# Reading the surface of a DUF3310 protein with a helical minibinder

A tryptophan sits in a loop at one end of the binding site on this DUF3310 domain-containing protein from Bifidobacterium pseudocatenulatum. Its indole ring offers both a broad nonpolar face and a hydrogen-bond donor. Beyond it lie several leucines and a helical surface rich in arginine. The binder is a helical miniprotein of 92 residues.

Target sequence: MSKDNVNHPSHYEAGPFECIELTRLYPFAGGNAIKYVFRHRAKNGVEDLEKALWYLDHATVDELRPMPCASNSKACHLLRVLERADWQVMAPFWKGMWELAQGYDSGLTRAHRAVDRRVRLLENPLTDDELRLLDGWSAKPEAAWRLRAGGFEY

Starting binder sequence: SRRERQFRIGQQKRLDIVDIMLDQVESAIDARPQIMDSPDVQQAAQNVLEAAKFAQAVIKAATMGEEAKQDAPVEEVYEEKQAFFKAKDDAA

Modelled complex:
Amino acid sequence: MSKDNVNHPSHYEAGPFECIELTRLYPFAGGNAIKYVFRHRAKNGVEDLEKALWYLDHATVDELRPMPCASNSKACHLLRVLERADWQVMAPFWKGMWELAQGYDSGLTRAHRAVDRRVRLLENPLTDDELRLLDGWSAKPEAAWRLRAGGFEY
Amino acid sequence: SRRERQFRIGQQKRLDIVDIMLDQVESAIDARPQIMDSPDVQQAAQNVLEAAKFAQAVIKAATMGEEAKQDAPVEEVYEEKQAFFKAKDDAA
């Protein structure tokens, strides 16, 4: 509820840019899938992600790409901004959508998997111990160094 | 069956955690591609991939045939991550 707003979320709830700046570059289905992911934390959470999944399942690959082709460069830029920010804790979704915009159909698989995973983790959240494990794994510039040490432990 | 469902949920969560770790490895390499030259980084990435395969195998064994028909998502994850690491090999 308000906890996320106190520490960090007000910046992320507003986003790096208005959602419409990205969704207007897409056909209806792609725009809606993006909209539901873009706002799910501020809106209906899992319910919105289920709507995003519906569009990902029923849209053609072309409907999940920017339209017209001239919009592609701008969409790719905005998607990279969202990925870099880990907007809505959905960086892999934004990467998948970026891959789709680049012409790689496998981007749909990545985007879909990211939403499926997000739903599961919202319904069964990570414990404090699991969060600490991931925080230790993702330590900043040393991430590659920690990978050398086999840093993941069950 | 309730116990089996709880076990499957737990193993899926372990797979999801590993999947997050693989995403973070990929992001680190994207930001600093030269780290792929380190054998230790390559070994750590491979260890995480093997952990994902193990978690999926446990899920398959626990869910009998019906849940196992969801193999495609795991296969796609492995292929995607393997392709990422293969790109480093091709660059060498």
């Amino acid at each position: 509820m308000s906890k996320d707003n106190v520490n960090h979320p007000s910046h992320y709830e507003a986003g790096p840019f208005e959602c419409i700046e990205l969704t207007r570059l897409y056909p209806f289905a792609g725009g809606n899938a993006i909209k539901y992911v873009f706002r799910h934390r501020a809106k209906n959470g899992v319910e919105d992600l289920e709507k995003a999944l519906w569009y990902l399942d029923h849209a053609t690959v072309d409907e999940l790409r920017p339209m017209p082709c001239a919009s592609n460069s701008k969409a790719c830029h905005l998607l990279r901004v969202l990925e870099r920010a880990d907007w809505q804790v959905m960086a892999p979704f934004w990467k998948g959508m970026w891959e789709l915009a680049q012409g790689y159909d496998s981007g749909l698989t990545r985007a879909h998997r990211a939403v499926d995973r997000r739903v599961r983790l919202l319904e069964n959240p990570l414990t404090d111990d699991e969060l600490r494990l991931l925080d230790g794994w993702s330590a900043k510039p040393e991430a590659a160094w920690r990978l050398r040490a086999g840093g993941f432990e069950y | 069956s309730r116990r089996e469902r709880q076990f499957r949920i737990g193993q899926q969560k372990r797979l999801d955690i590993v999947d997050i770790m693989l995403d973070q490895v990929e992001s680190a390499i994207d930001a600093r591609p030269q780290i792929m030259d380190s054998p230790d980084v390559q070994q750590a990435a491979q260890n995480v991939l093997e952990a994902a395969k193990f978690a999926q195998a446990v899920i398959k064994a626990a869910t009998m045939g019906e849940e196992a028909k969801q193999d495609a998502p795991v296969e796609e994850v492995y292929e995607e991550k393997q392709a990422f690491f293969k790109a480093k090999d091709d660059a060498a």

All structures and effects on binding described here come from calculation, not experiment.

The starting binder meets the target mainly through helix 1. Binder residues I17, I20, M21 and V25 cover the nonpolar patch formed by target L126, L133, L134 and the tryptophan, W137. Binder D16, D19, D23, E26 and D30 face the target's arginines and K95, while binder K13 pairs with target E130. Each variant is compared with the reference, the best design up to that point, and a mutation is kept only if it improves the prediction.

## 1. A57E

Predicted binding is unchanged by A57E, in binder helix 3. Neither the alanine nor the glutamate makes a persistent contact with the target. The binder settles a little differently, but the added charge has no partner across the interface.

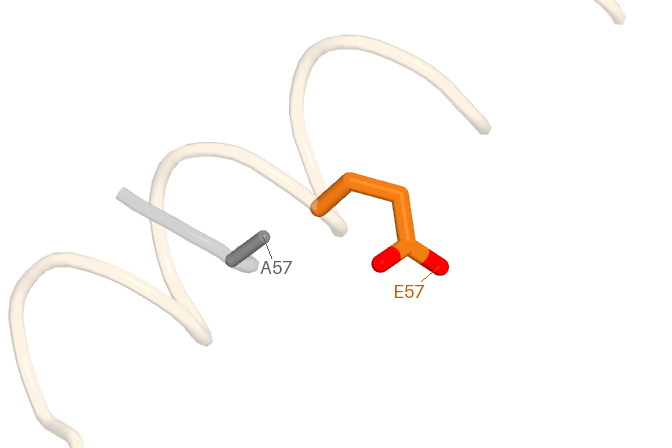
A57E, with no target residue near enough to draw; close-ups show the old side chain in gray, the new one in orange and target residues in blue. The close-ups each come from a single predicted structure, whose polar contacts are dashed; the text follows the consensus of the predictions, so the two can differ.

## 2. D16L

With D16L, in helix 1, predicted binding is sharply reduced. The aspartate lies against target R117 and forms a salt bridge with R120. Leucine touches both arginines and also reaches L121, but it cannot pair with a charge. The binder moves, and its Q12 loses contact with R120. The extra nonpolar contact appears to be a poor exchange for a carboxylate between two arginines.

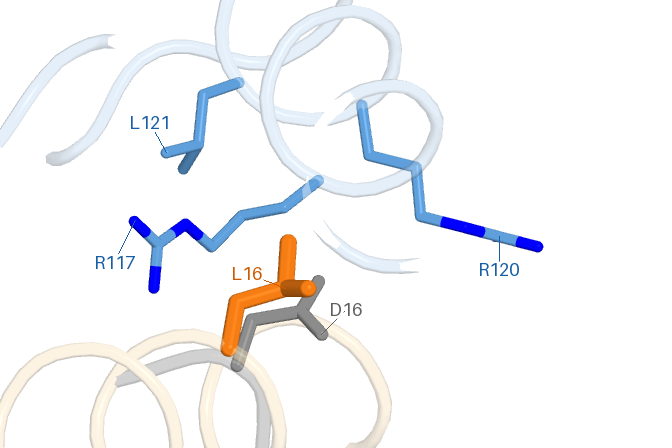
D16L with target R117, R120 and L121.

## 3. E76D

E76D comes out level with the reference in the prediction. The mutation shortens an acidic side chain in helix 4 while keeping its charge. The binding geometry changes, but neither residue engages the target.

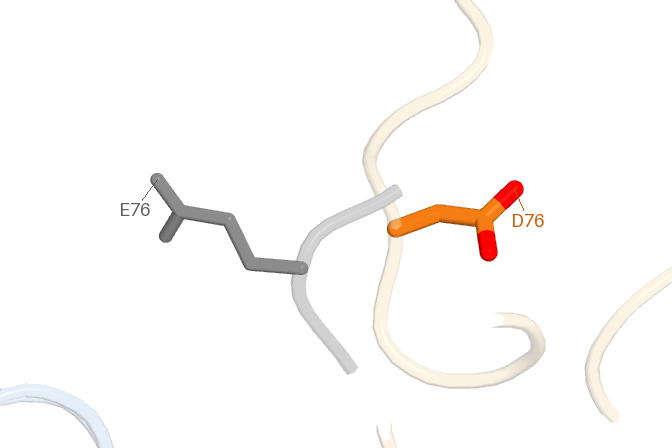
E76D, with the old binder superposed on the new pose and no target residue in range.

## 4. E80R

The charge reversal E80R, also in helix 4, leaves predicted binding about the same. Position 80 has no lasting target contact before or after. The binder repositions so that its K81 no longer sits near target R110, yet separating these positive charges brings no evident benefit.

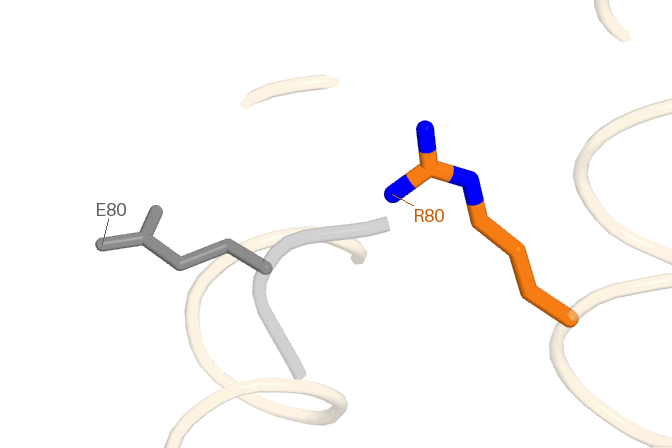
E80R, with the old binder overlaid on the new pose and no target residue nearby.

## 5. I17V

Predicted binding holds steady with I17V. In helix 1, the isoleucine rests against target L126, E130 and L134. Valine, one carbon smaller, keeps the leucines and lets go of E130. As the binder adjusts, its I9 meets target N124 and its Q24 loses a hydrogen bond to W137. A smaller branched hydrocarbon seems adequate for this leucine surface.

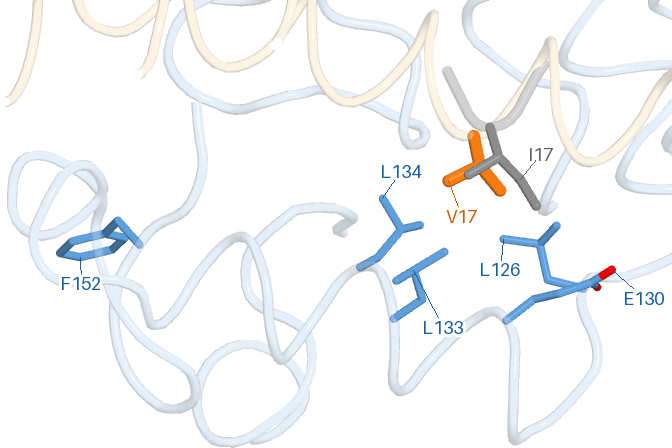
I17V with target L126, E130, L133, L134 and F152.

## 6. D19W

D19W comes out behind in the prediction. The helix 1 aspartate forms salt bridges with target R113 and R117, whereas tryptophan only lies against R113. The binder also moves, and the bond from its Q24 to W137 breaks. That bond is lost without penalty in I17V, so the missing charge pairs are the likelier cause. An aromatic ring can associate with arginine, but here it seems an inadequate substitute for an acid.

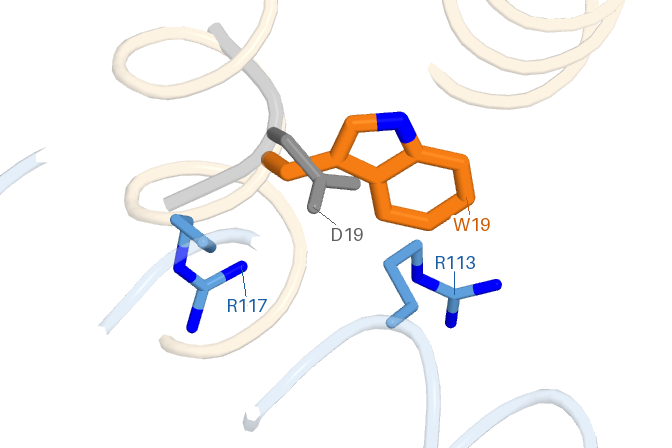
D19W with target R113 and R117.

## 7. E76A

E76A makes no appreciable difference to predicted binding. Although the binder sits differently, alanine stays clear of the target just as glutamate does. Taken with E76D, this suggests that neither length nor charge matters much at this helix 4 position.

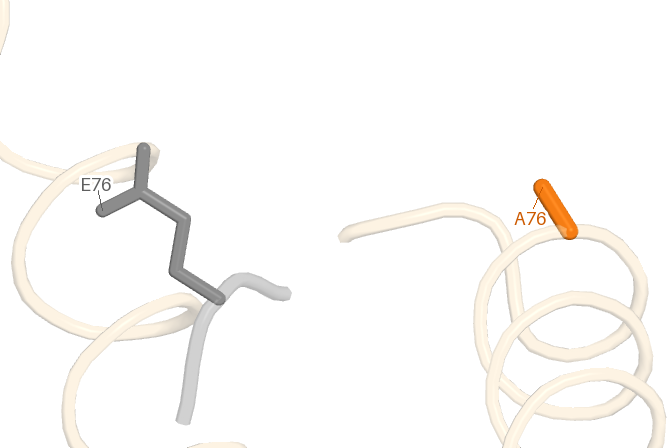
E76A, with the old binder superposed on the new pose and no target residue close enough to show.

## 8. A28I

The prediction places A28I alongside the reference. The helix 1 alanine has no regular partner, while the larger isoleucine reaches target P141 and W145. The binder shifts, and its K13 loses contact with target N124. The gain and loss may cancel; in any case, a new hydrophobic contact is not enough to earn a place in the design.

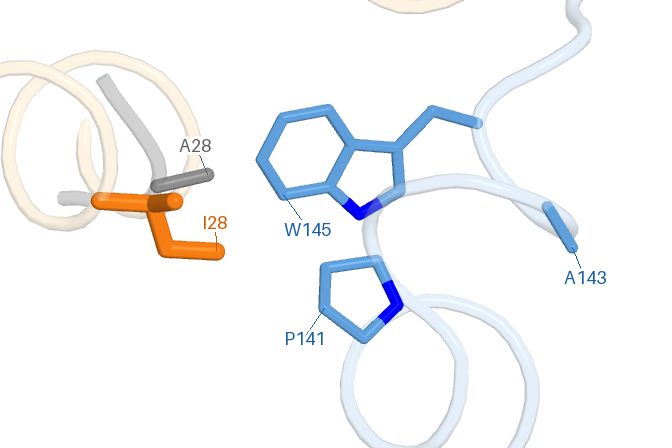
A28I with target P141, A143 and W145.

## 9. D16P

D16P falls far behind in predicted binding. The modelling yields no reliable arrangement of the complex, so the new contacts cannot be described. Proline removes the carboxylate that pairs with target R120, and it lacks the backbone NH needed for regular helical hydrogen bonding. Both the lost charge and a distorted helix 1 are plausible causes.

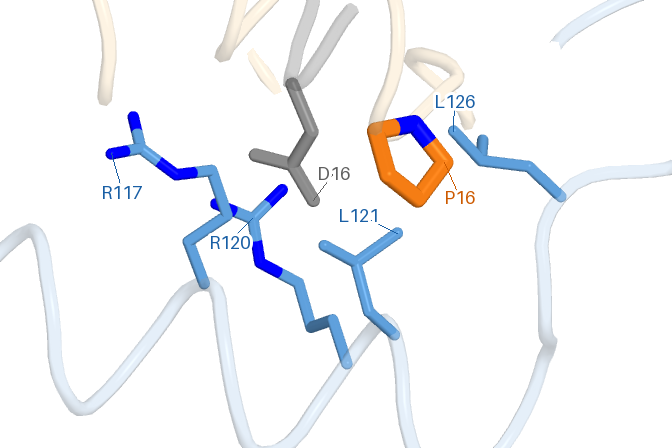
D16P with target R117, R120, L121 and L126.

## 10. D30E

Predicted binding is improved by D30E. This helix 1 position forms a salt bridge with target K95 and lies near the similarly charged E83, and both remain true after the mutation. The contacts therefore do not explain the gain. Glutamate's extra methylene may allow a better approach to the lysine, and glutamate generally suits a helix better than aspartate. The D30E design becomes the reference.

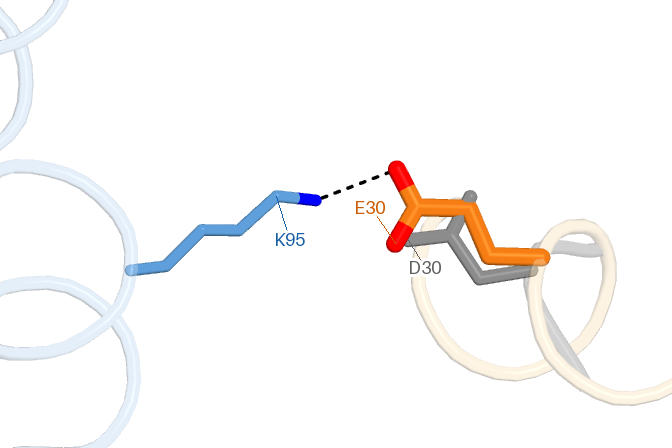
D30E with target K95.

## 11. D23G

D23G reduces predicted binding. In the new reference, this helix 1 aspartate forms a salt bridge with target R117, and glycine leaves nothing to make a contact. The binder rearranges, gaining a hydrogen bond from its M21 backbone to W137 and losing the contact between its V77 and target R113. The lost ion pair probably matters, though glycine may also loosen the helix.

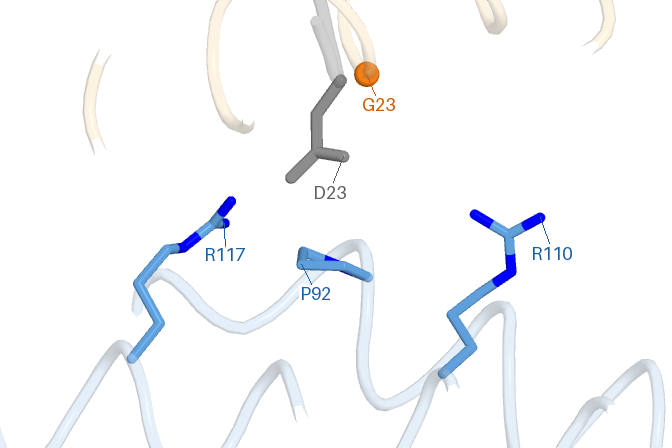
D23G with target P92, R110 and R117.

## 12. A44I

A44I, in helix 3, trails the reference in the prediction. Alanine stands clear of the target, but isoleucine presses against E142, a charged residue that makes an unpromising partner for a hydrocarbon. The binder changes position: its D23 gains a salt bridge with target R113, and its I9 and D19 gain contacts, while V77 leaves R113. With such mixed changes the cause is uncertain, but the added bulk may push the binder into a poorer fit.

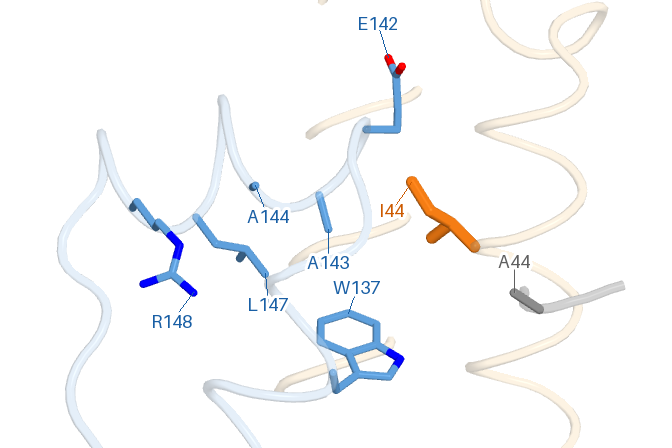
A44I with target W137, E142, A143, A144, L147 and R148.

## 13. D16E

Predicted binding drops steeply with D16E. Glutamate retains the contact with target R117 and the salt bridge with R120, and adds a contact with L121. The binder is displaced, and hydrogen bonds appear from its R14 to the backbone of target F152 and from its D19 backbone to R117.

Nothing in these contacts accounts for the drop. Both glutamate and leucine extend to L121 and both fare badly, which suggests that position 16 needs a short side chain as well as a negative charge.

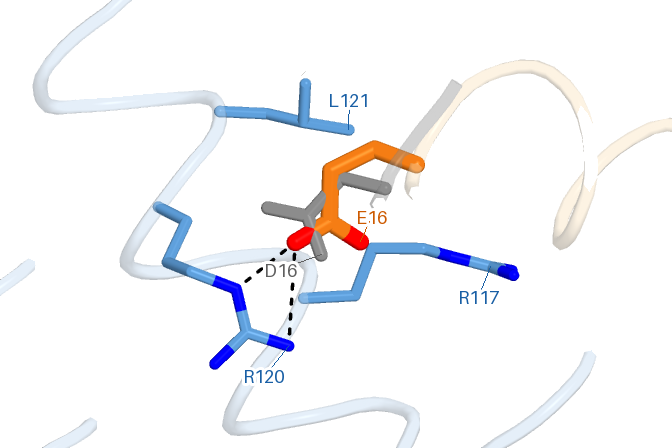
D16E with target R117, R120 and L121.

## 14. E80K

E80K comes out ahead in the prediction. The helix 4 glutamate only grazes target S106, and lysine has no consistent contact at all. The differences lie elsewhere, as the binder takes up a new position. Its I9 meets target N124, I20 reaches W137, and Q24 hydrogen-bonds to the backbone of L134. Meanwhile binder M21 leaves L133 and W137, and V25 also leaves W137.

The benefit thus appears indirect. It cannot simply be credited to positive charge, since E80R is neutral in the prediction, albeit in a binder lacking D30E. The reference now carries D30E and E80K.

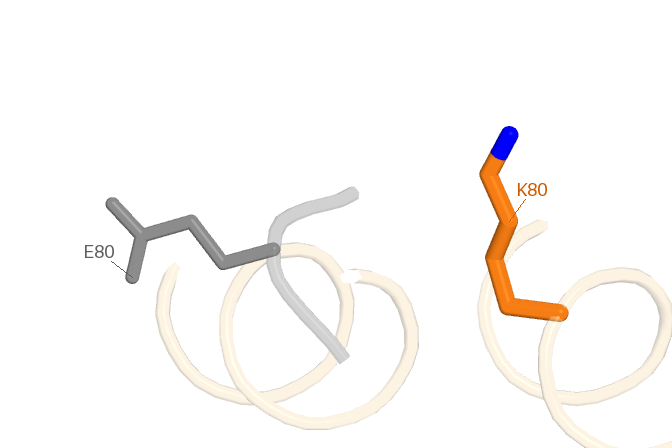
E80K, with the old binder overlaid on the new pose and no target residue within range.

## 15. D16E

Made in the updated reference, D16E again reduces predicted binding, though less severely. Glutamate keeps the R120 salt bridge and the R117 contact and once more touches L121, while binder I17 gains a contact with target L133. A penalty in both backgrounds strengthens the inference that aspartate's shorter reach fits this spot better.

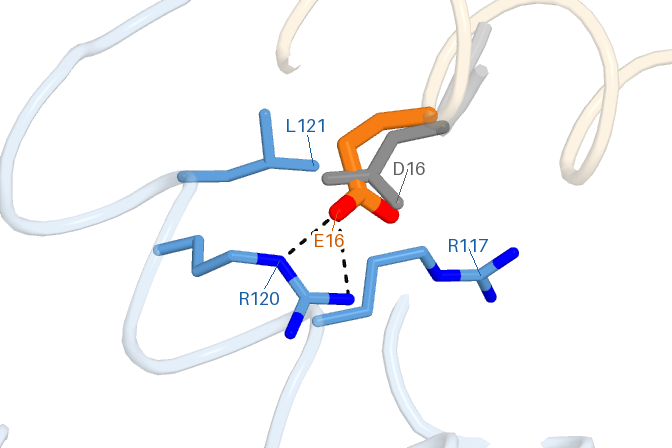
D16E in the E80K background, with target R117, R120 and L121.

## 16. V74A

V74A causes a large fall in predicted binding. The helix 4 valine only brushes target L133, and alanine does not reach it. The wider consequences are greater: the binder moves, I20 parts from target W137, and binder Q24 and K81 lose their hydrogen bonds to the backbones of L134 and L133, respectively. The valine may help hold the arrangement that permits these contacts, perhaps through packing within the binder.

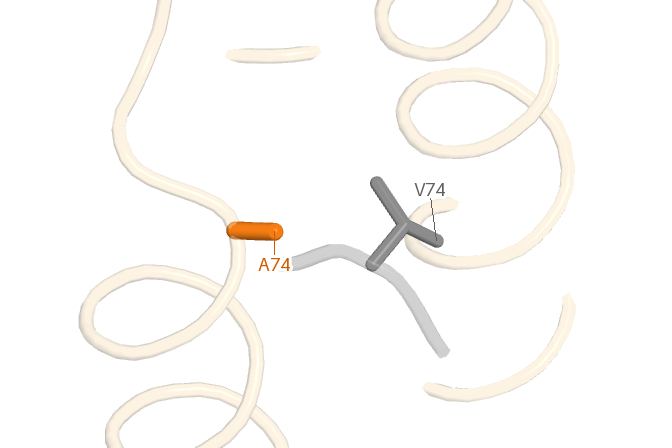
V74A, with the old binder superposed on the new pose and no target residue near enough to draw.

## 17. Q24L

With Q24L the prediction is less favorable than for the reference. The helix 1 glutamine hydrogen-bonds to the backbone of target L134. Leucine still touches that residue but has no polar group to offer. With no other contact changing, the lost hydrogen bond is the likely cause. Even a target leucine can call for a polar partner when its backbone is exposed.

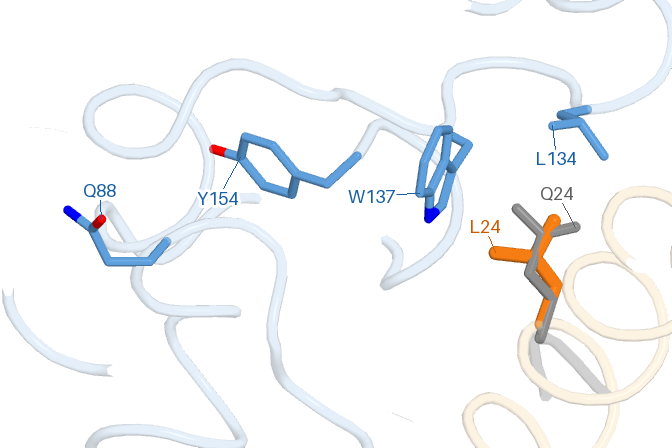
Q24L with target Q88, L134, W137 and Y154.

## 18. Q82T

Predicted binding is greatly reduced by Q82T. The helix 4 glutamine makes only fleeting contact with target D135, and the shorter, β-branched threonine makes no stable one. The binder returns toward its earlier arrangement, with M21, V25 and V48 against target W137. It gives up the I9–N124 and I20–W137 contacts and the bond from Q24 to the L134 backbone. These are the contacts gained with E80K, so Q82 may help sustain that geometry.

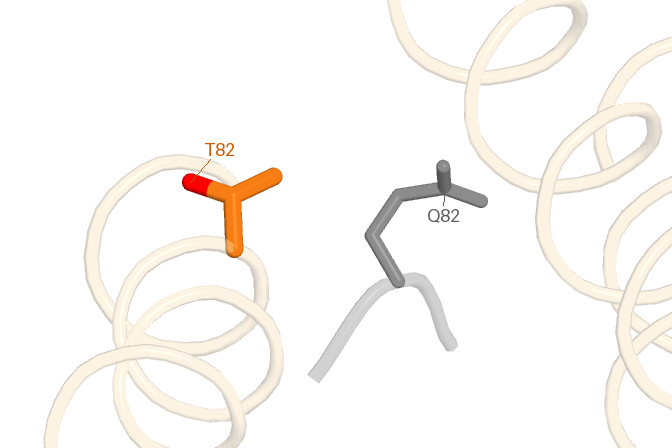
Q82T, with the old binder overlaid on the new pose and no target residue close by.

## The resulting design

The best design carries D30E and E80K. Its predicted binding is greatly improved over that of the starting binder, and its interface is modelled with confidence.

Final binder sequence: SRRERQFRIGQQKRLDIVDIMLDQVESAIEARPQIMDSPDVQQAAQNVLEAAKFAQAVIKAATMGEEAKQDAPVEEVYEKKQAFFKAKDDAA

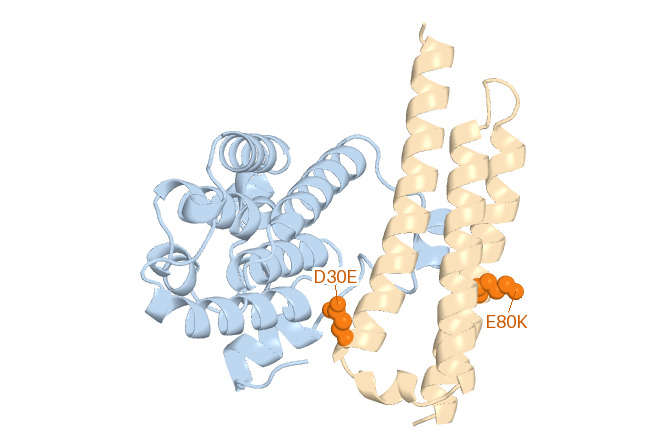
The whole final complex, with the target in pale blue, the binder in pale orange and the side chains changed by D30E and E80K as orange spheres.

## What the target asks of a binder

The predictions favor a row of acids along binder helix 1, facing the target's positive residues. D16 pairs with R120 and is the most demanding position examined, with leucine, proline and even glutamate all disfavored. D19 and D23 pair with R117, E26 with K95 and R110, and position 30 with K95, where glutamate is preferred to aspartate. Binder K13 supplies the opposite polarity for target E130.

Beside these charges, the modelled interface uses branched hydrocarbons: isoleucine or valine at position 17 against target L126, and I20 against L134 and W137. The target's loop backbone takes polar partners, with binder Q24 bonding to L134 and K81 to L133. K81 also pairs with target D135, and Y78 covers L133. Lysine at 80, valine at 74 and glutamine at 82 are favored despite little direct contact, probably because they support this arrangement, whereas positions 57 and 76 tolerate the changes tried.

The predictions argue against replacing the acids at 16, 19 and 23 with uncharged residues, putting proline or glycine at the helix 1 positions examined, trading Q24 for a hydrocarbon, and adding bulk at 44. They favor side chains matched in charge and length to their target partners over side chains that merely touch more of the surface.